Biochemist: The target is a neo-calmodulin-like protein from Asterias: MANPRYDAAFALFDADKDGKVSKSEFGAALKKLGRDPTELQLTELMKQVDKDANGFIDKNEFYQMMEAQKGKEKQNMQEAFKKFDKDGNGYISKSELKETMKGLGVTLTDADVVDIIKNVDVDHDGRISFAEFEKMMDNM

The starting minibinder has 78 residues: SPILIAMLLAASLFLIILIMVKEIRLRRSEEEGDEGLTEEERKKKIKKLKRDIKRIKKALKKLEKERFVDMLMNMMNQ

Co-folded model of the target and the binder:
């Protein structure tokens, strides 16, 4: 089953395109991305992800890793959502969107706000729910 | 760190909204025109909006990479 986000993430590490990633390939890729993991750290990563202990992470094991992290990601998304949902009611209103963007240096017209809400407001309630926020982040 | 990840997600949301704003403004400029602008000024605005959208989309992909890499580093430190 194809997942473009997971495929793109896997491609960061599968340098030789053989469909699997070794510990050394993880290390090399992370160094290229500005990190410097120790050998012990890389061993710990492989321990958590390489379920069949064959020394490689295939796409299926990688997908399982990404799915296992979704609970933590949802928690982090809830914290990010709170920075926009100023009154804490579980929604981002038109006025909150306009105010938040203005505070970040972007002035939205009323027409801008209407069109933004129209693009993301699946429930047609004139607000952005956490579920709609999750969809926006997932479609990146 | 959980604080860093939340900041990267909030930045990603800001960039997604900014893309939407610029795409909406681009569509209006192309379809409806701009009051008070010459045709040359309008064409410059459209070109800048297109360039900005491309640059912001690239920055968004970089933030996604950073969040993923941070997730991996956090897993290594357990």
């Amino acid at each position: 089953m194809a997942n473009p986000r997971y495929d793109a993430a896997f491609a960061l590490f599968d340098a030789d395109k053989d469909g699997k990633v070794s510990k050394s390939e993880f290390g090399a890729a992370l160094k290229k991305l500005g990190r410097d993991p120790t050998e012990l750290q890389l061993t710990e990563l492989m321990k958590q992800v390489d379920k069949d202990a064959n020394g490689f992470i295939d796409k299926n094991e990688f997908y399982q890793m990404m799915e296992a992290q979704k609970g933590k990601e949802k928690q982090n998304m809830q914290e990010a959502f709170k920075k926009f949902d100023k009154d804490g009611n579980g929604y981002i209103s038109k006025s909150e969107l306009k105010e938040t963007m203005k505070g970040l240096g972007v002035t939205l017209t009323d027409a801008d706000v209407v069109d933004i809400i129209k693009n993301v407001d699946v429930d047609h309630d004139g607000r952005i729910s956490f579920a709609e926020f999750e969809k926006m982040m997932d479609n990146m | 760190s959980p604080i860093l990840i939340a900041m990267l997600l909030a930045a990603s949301l800001f960039l997604i909204i900014l893309i939407m704003v610029k795409e909406i403004r681009l569509r209006r400029s192309e379809e409806e025109g701009d009051e008070g602008l010459t045709e040359e000024e309008r064409k410059k605005k459209i070109k800048k909006l297109k360039r900005d959208i491309k640059r912001i989309k690239k920055a968004l992909k970089k933030l996604e990479k950073e969040r993923f890499v941070d997730m991996l580093m956090n897993m290594m430190n357990q």

Where does it sit?

Structural biologist: Binder helix 1 lies against the target's C-terminal half, around Met101 and Met136, while helix 2 reaches its N-terminal half, around Phe13 and Met65. All structures and binding effects here are predictions, not experimental findings. Mutated residues are the binder's, and their partners are the target's. Each variant is compared with the reference, the best design so far.

Biochemist: Would p.Ala10Ser, p.Ile17Leu, p.Leu18Ala and p.Leu72Lys disrupt binding? The originals touch Ala80, Leu97/Met101, Val106 and Phe13/Met65, respectively.

Structural biologist: No, predicted binding looks undisturbed, and the reference stays. The pose differs: Ser10 meets Phe133 and Met137, Leu17 meets Asn119 and Met136, Ala18 meets Ile116, and Lys72 has no lasting partner. Repacking may offset the losses.

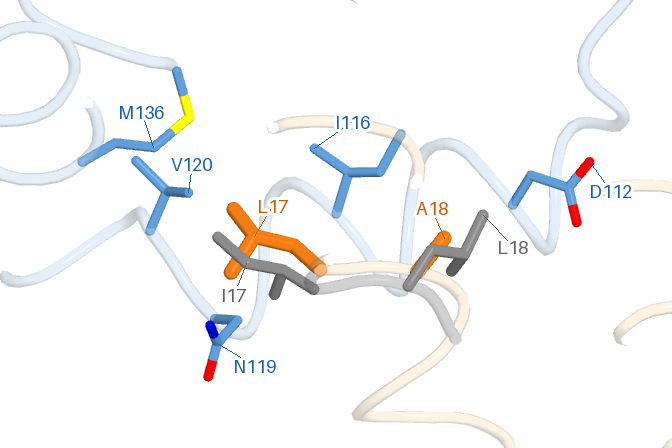
p.Ile17Leu and p.Leu18Ala near target Ile116, Asn119 and Met136, old binder overlaid on the new pose, with old side chains gray, new orange and target residues blue. The close-ups each come from a single predicted structure, whose polar contacts are dashed; the text goes by what most predictions agree on, which may be fewer bonds.

Biochemist: Ile17 touches Leu97 and Met101; Met20 touches Ile116, Val120 and Met136. Do p.Ile17Phe and p.Met20Arg strengthen binding?

Structural biologist: Yes, greatly in the prediction, making this the reference. The pose shifts, with Phe17 against Asn119, Val120 and Met136, and Arg20 unengaged. Binder Ile3 gains Glu79 and Lys83. The repositioned helix may simply fit better.

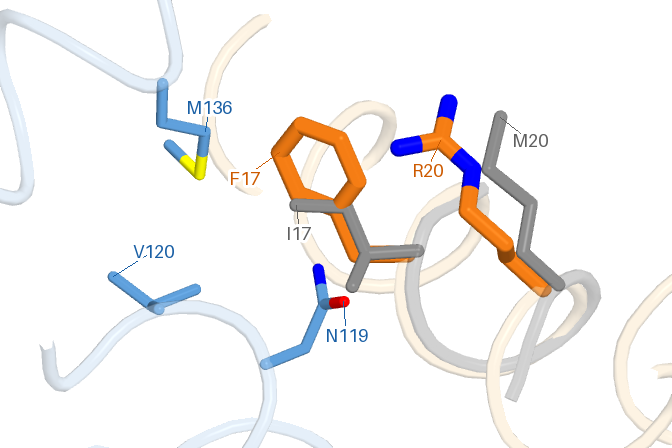
p.Ile17Phe and p.Met20Arg near target Asn119, Val120 and Met136, old binder overlaid on the new pose.

Biochemist: Leu13 contacts Met136, Met137 and Met140; Arg55 pairs with Asp112. Do p.Leu13Gln and p.Arg55Lys improve on the reference?

Structural biologist: No, computed binding is on a par. Gln13 loses Met137 and Lys55 loses the salt bridge, so neither contact seems essential.

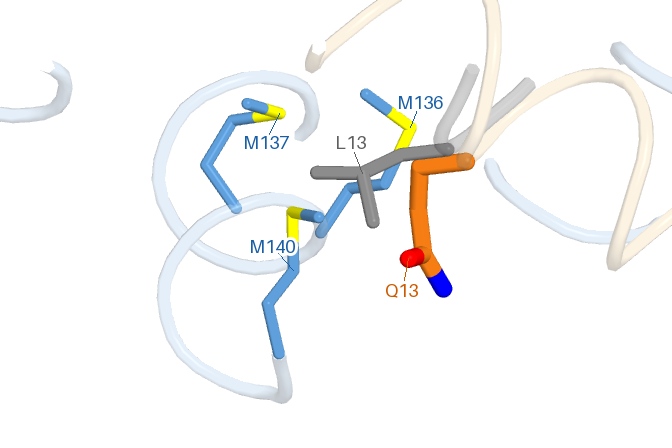
p.Leu13Gln beside target Met136, Met137 and Met140.

Biochemist: Ala6 touches Glu73/Asn76, Ile16 Arg5/Met140, Phe17 Asn119/Val120/Met136, and Leu63 Val106. Do p.Ala6Arg, p.Ile16Lys, p.Phe17Val and p.Leu63Thr help or harm?

Structural biologist: Neither, really, as modelled. Arg6 meets Met77 and pairs with Glu79, perhaps offsetting Lys16's loss of Arg5, Val17's loss of Val120 and Thr63's fainter contact.

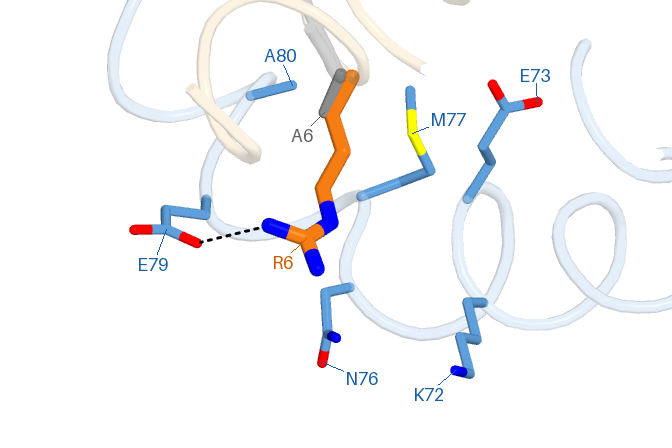
p.Ala6Arg near target Met77 and Glu79.

Biochemist: Ser12 has no regular partner, Leu13 and Ile16 sit as before, and Lys22 pairs with Asp112 and Asp115. Is binding lower or higher after p.Ser12Val, p.Leu13Tyr, p.Ile16Met and p.Lys22Tyr?

Structural biologist: Predicted higher, and all four enter the reference. Tyr13 hydrogen-bonds to Lys74 and rests on Met137 and Met140; Tyr22 hydrogen-bonds to both aspartates. Val12 stays free and Met16 keeps Ile16's partners. Tyrosine's combination of ring and hydroxyl may suit these partly polar spots, though no mutation is isolated.

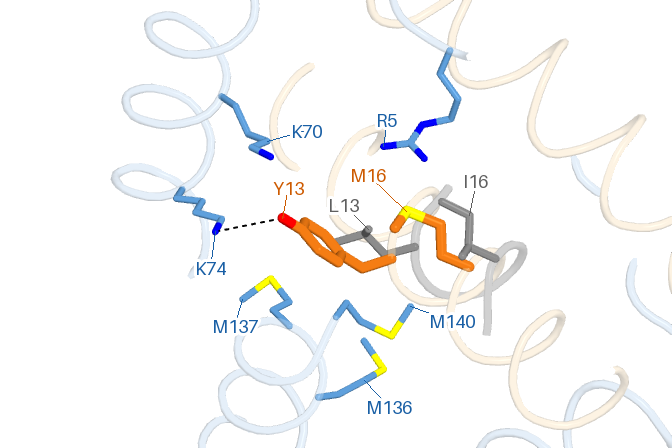
p.Leu13Tyr and p.Ile16Met near target Arg5, Lys74, Met137 and Met140.

Biochemist: Ile5 rests on Glu73 and Arg25 pairs with Asp115. Say we introduce p.Ile5Lys and p.Arg25Lys: gain, loss or no real change?

Structural biologist: A large predicted loss. Lys25 keeps the salt bridge, but Lys5 only grazes Gln69, and binder Ala6 also leaves Glu73. The start of helix 1 may be loosening.

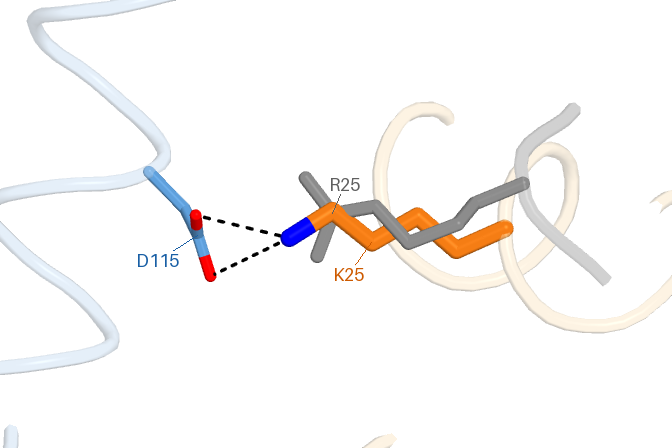
p.Arg25Lys beside target Asp115.

Biochemist: Leu9 touches Lys70/Glu73/Met77, Ala10 touches Met77/Phe84/Phe133, Tyr22 bonds to the aspartates, and Glu66 grazes Leu104. Would p.Leu9Ile, p.Ala10Met, p.Tyr22Glu and p.Glu66Ala disrupt binding?

Structural biologist: Yes, modelled binding weakens. Met10 adds Ala80 and Phe81, but Ile9 loses Lys70 and Ala66 is unengaged. Glu22 trades the hydrogen bonds for a negative charge beside Asp115, where repulsion plausibly contributes.

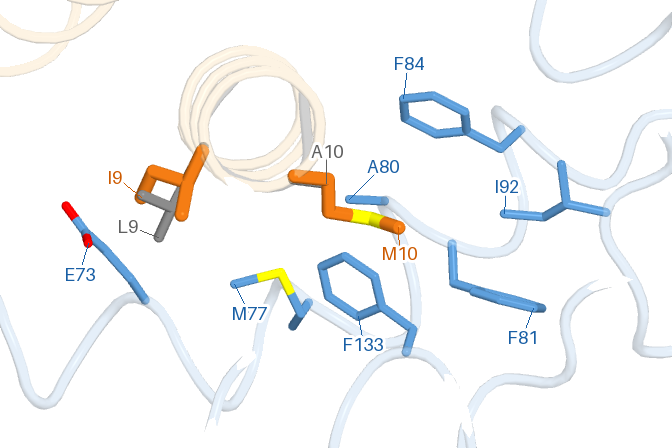
p.Ala10Met and p.Leu9Ile near target Glu73, Met77, Phe81 and Phe84.

Biochemist: Tyr13 bonds to Lys74, and Leu18 lies against Asp112 and Ile116. Do p.Tyr13Phe and p.Leu18Ala strengthen binding?

Structural biologist: No, it is predicted to get much weaker. Phe13 keeps Met137 and Met140 but, lacking a hydroxyl, loses Lys74. Ala18 only brushes Ile116 and Val120. Either could matter, although Ala18 is tolerated in the first variant's different pose.

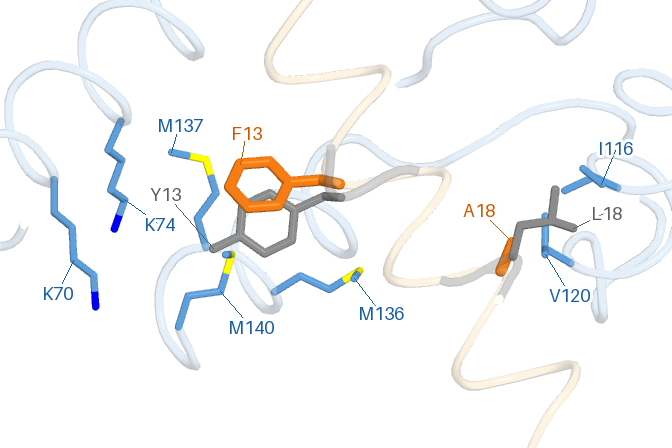
p.Tyr13Phe and p.Leu18Ala near target Lys74, Ile116 and Met137.

Biochemist: Ile3 touches Glu79 and Lys83; Met71 touches Met66 and Gln69. Do p.Ile3Val and p.Met71Gln improve on the reference?

Structural biologist: No, computed binding declines. Val3 keeps both partners, while Gln71 loses Met66 and hydrogen-bonds to Glu73. That bond may not repay the lost nonpolar packing.

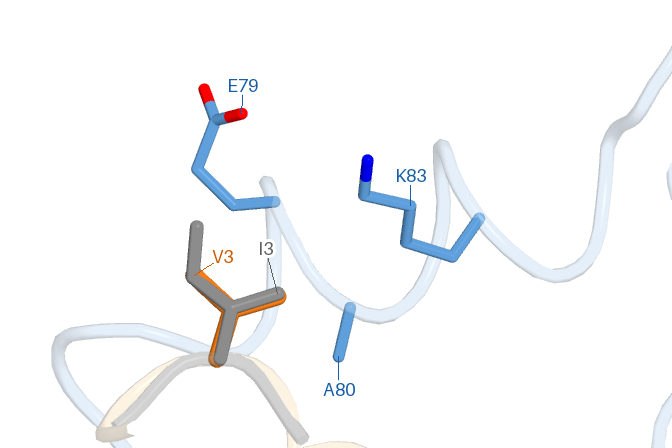
p.Ile3Val beside target Glu79 and Lys83.

Biochemist: Lys62 grazes Gly105, and Met71 sits as before. Do p.Lys62Thr and p.Met71Arg help or harm?

Structural biologist: They harm predicted binding. Thr62 is unengaged, yet Arg71 keeps both partners, bonds to Met66's backbone and pairs with Glu73. The contacts don't readily explain this, though both polar replacements of Met71 accompany losses.

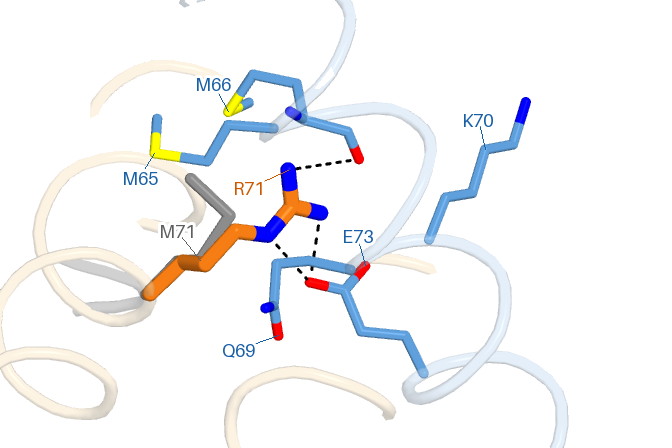
p.Met71Arg near target Met66, Gln69 and Glu73.

Biochemist: Tyr22 bonds to the aspartates; Met75 nestles among Leu45, Gln48, Met65 and Gln69. Is binding lower or higher after p.Tyr22Phe and p.Met75Ser?

Structural biologist: Predicted far lower, with no reliable placement of the binder to show new contacts. Removing the hydroxyl or vacating the methionine's pocket could each be responsible.

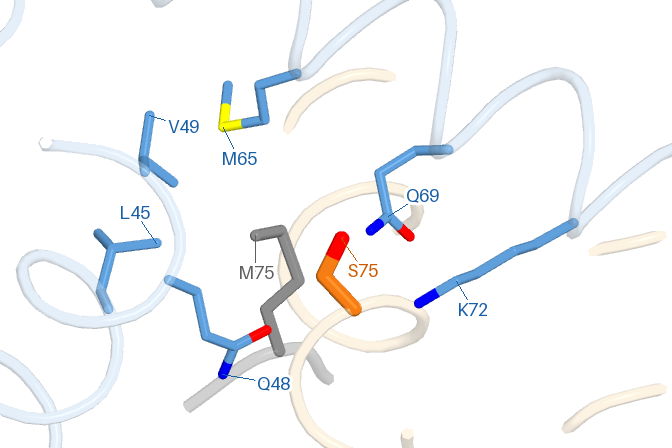
p.Met75Ser near target Leu45, Gln48 and Met65, overlaid on the earlier design's pose.

Biochemist: Ala6 touches Glu73 and Asn76; Leu18 touches Asp112 and Ile116. With p.Ala6Tyr and p.Leu18Met, gain, loss or no real change?

Structural biologist: A large computed loss. Met18 adds Leu108, and Tyr6 leaves Glu73 for Asn76, Glu79 and Ala80. Binder Ile3, Ile5 and Met7 lose contacts. The rigid ring may displace its neighbors, whereas flexible arginine is tolerated in an earlier variant.

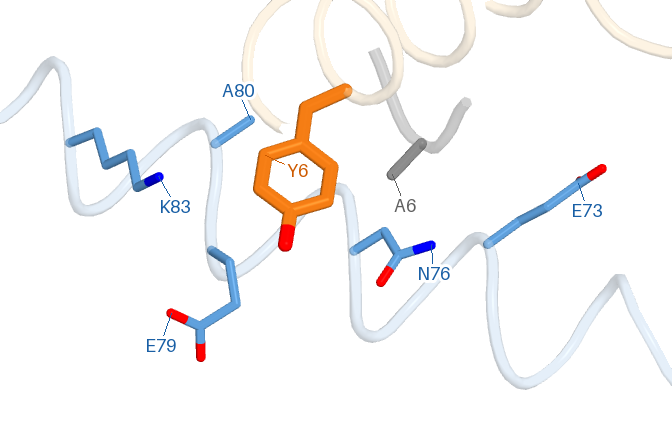
p.Ala6Tyr near target Asn76, Glu79 and Ala80.

Biochemist: Leu18 sits as before, Ile56 grazes Leu108/Asp112, Leu63 touches Val106, and Leu72 touches Phe13/Phe26/Leu45/Met65. Would p.Leu18Ala, p.Ile56Leu, p.Leu63Phe and p.Leu72Ile disrupt binding?

Structural biologist: Yes, severely in the prediction, and the binder's placement is too uncertain to read contacts. Ala18 again accompanies a large loss, making it a suspect, but three other mutations come with it.

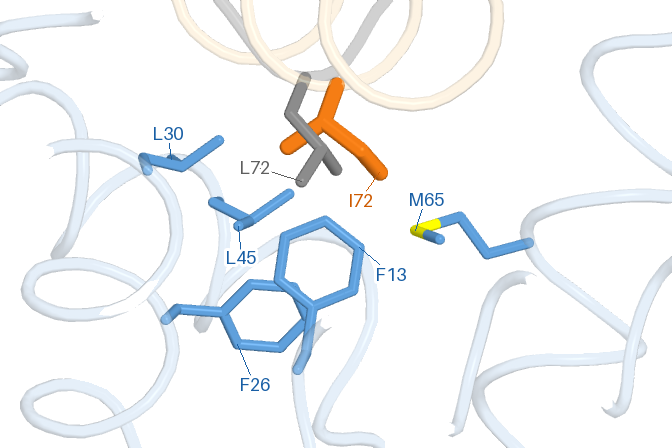
p.Leu72Ile near target Phe13, Phe26, Leu45 and Met65.

Biochemist: Ile56 and Leu72 sit as before, Arg67 pairs with Glu73, and Phe68 touches Ala9/Phe13/Phe62/Met66. Do p.Ile56Val, p.Arg67Tyr, p.Phe68Leu and p.Leu72Val strengthen binding?

Structural biologist: No, modelled binding stays about the same. Val56 is unengaged, Tyr67 hydrogen-bonds to Glu73, Leu68 loses only Phe62, and Val72 meets Leu30 and Leu45. This hydrophobic patch seems to accept smaller nonpolar residues.

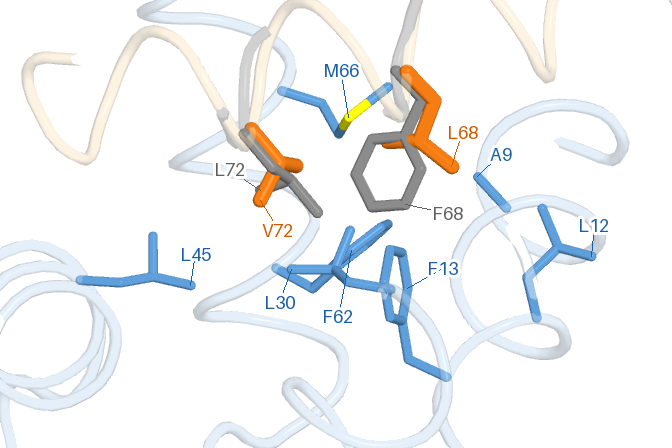
p.Phe68Leu and p.Leu72Val near target Phe13, Leu30, Leu45 and Met66.

Biochemist: Pro2 grazes Asn76, and Phe68 has those four partners. Do p.Pro2Ala and p.Phe68Leu improve on the reference?

Structural biologist: Yes, predicted binding improves, and this becomes the reference. Both positions keep their partners, so contacts don't explain the gain.

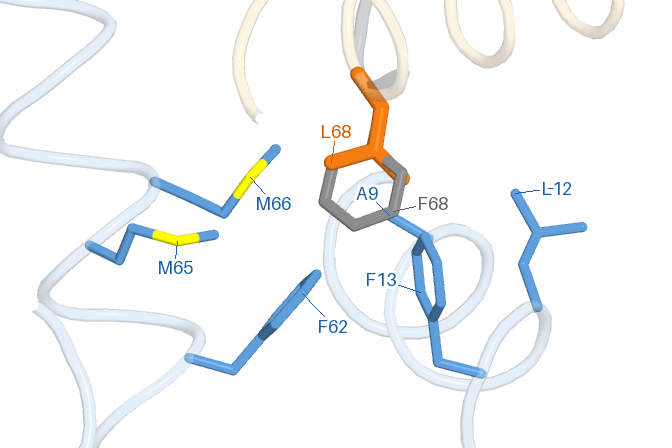
p.Phe68Leu among target Ala9, Phe13, Phe62 and Met66.

Biochemist: Leu4 grazes Leu104, Leu9 touches Lys70/Glu73/Met77, Arg55 pairs with Asp112, and Asn77 hydrogen-bonds to Gln41. Do p.Leu4Lys, p.Leu9Gln, p.Arg55His and p.Asn77His help or harm?

Structural biologist: They harm predicted binding greatly. Lys4 and His55 are unengaged, His77 only brushes Gln41, and Gln9 moves to hydrogen-bond with Asn76. Lost hydrophobic packing and polar links may add up.

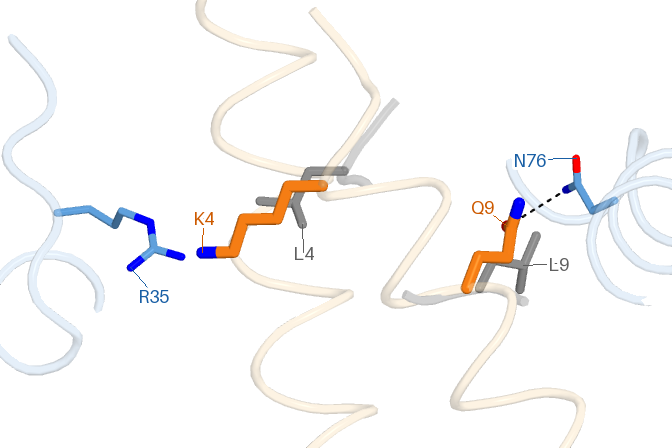
p.Leu9Gln and p.Leu4Lys with target Arg35 and Asn76, old binder overlaid on the new pose.

Biochemist: Which design comes out best?

Structural biologist: The one carrying p.Pro2Ala, p.Ser12Val, p.Leu13Tyr, p.Ile16Met, p.Ile17Phe, p.Met20Arg, p.Lys22Tyr and p.Phe68Leu. It has a confidently modelled interface and is predicted to bind far better than the start: SAILIAMLLAAVYFLMFLIRVYEIRLRRSEEEGDEGLTEEERKKKIKKLKRDIKRIKKALKKLEKERLVDMLMNMMNQ

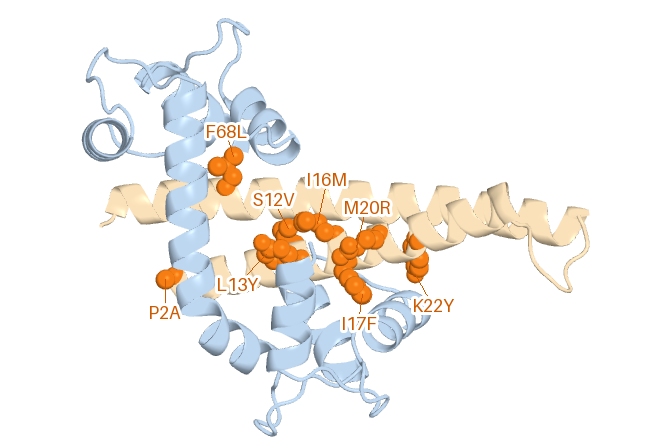
The final complex, target pale blue and binder pale orange, with side chains that differ from the start as orange spheres.

Biochemist: What does this target want from a binder?

Structural biologist: The predictions favor hydrophobic packing on both helices, edged with polar contacts. On helix 1, binder Phe14 sits among target Phe84, Met101 and Phe133, with binder Leu9, Phe17 and Leu18 packing nearby. Tyrosine is favored at 13, against target Lys74 and Met137, and at 22, bonding to target Asp112 and Asp115. On helix 2, the preference is leucine at 68 and 72, against target Phe13, and methionine at 71 and 75, against target Gln69 and nearby methionines.

In this pose, the predictions argue against an acid at binder position 22, removing the tyrosine hydroxyls, a ring at 6, alanine at 18, and polar residues at 5, 9, 71 or 75. Each warning comes from grouped mutations, so blame for any single one remains an inference.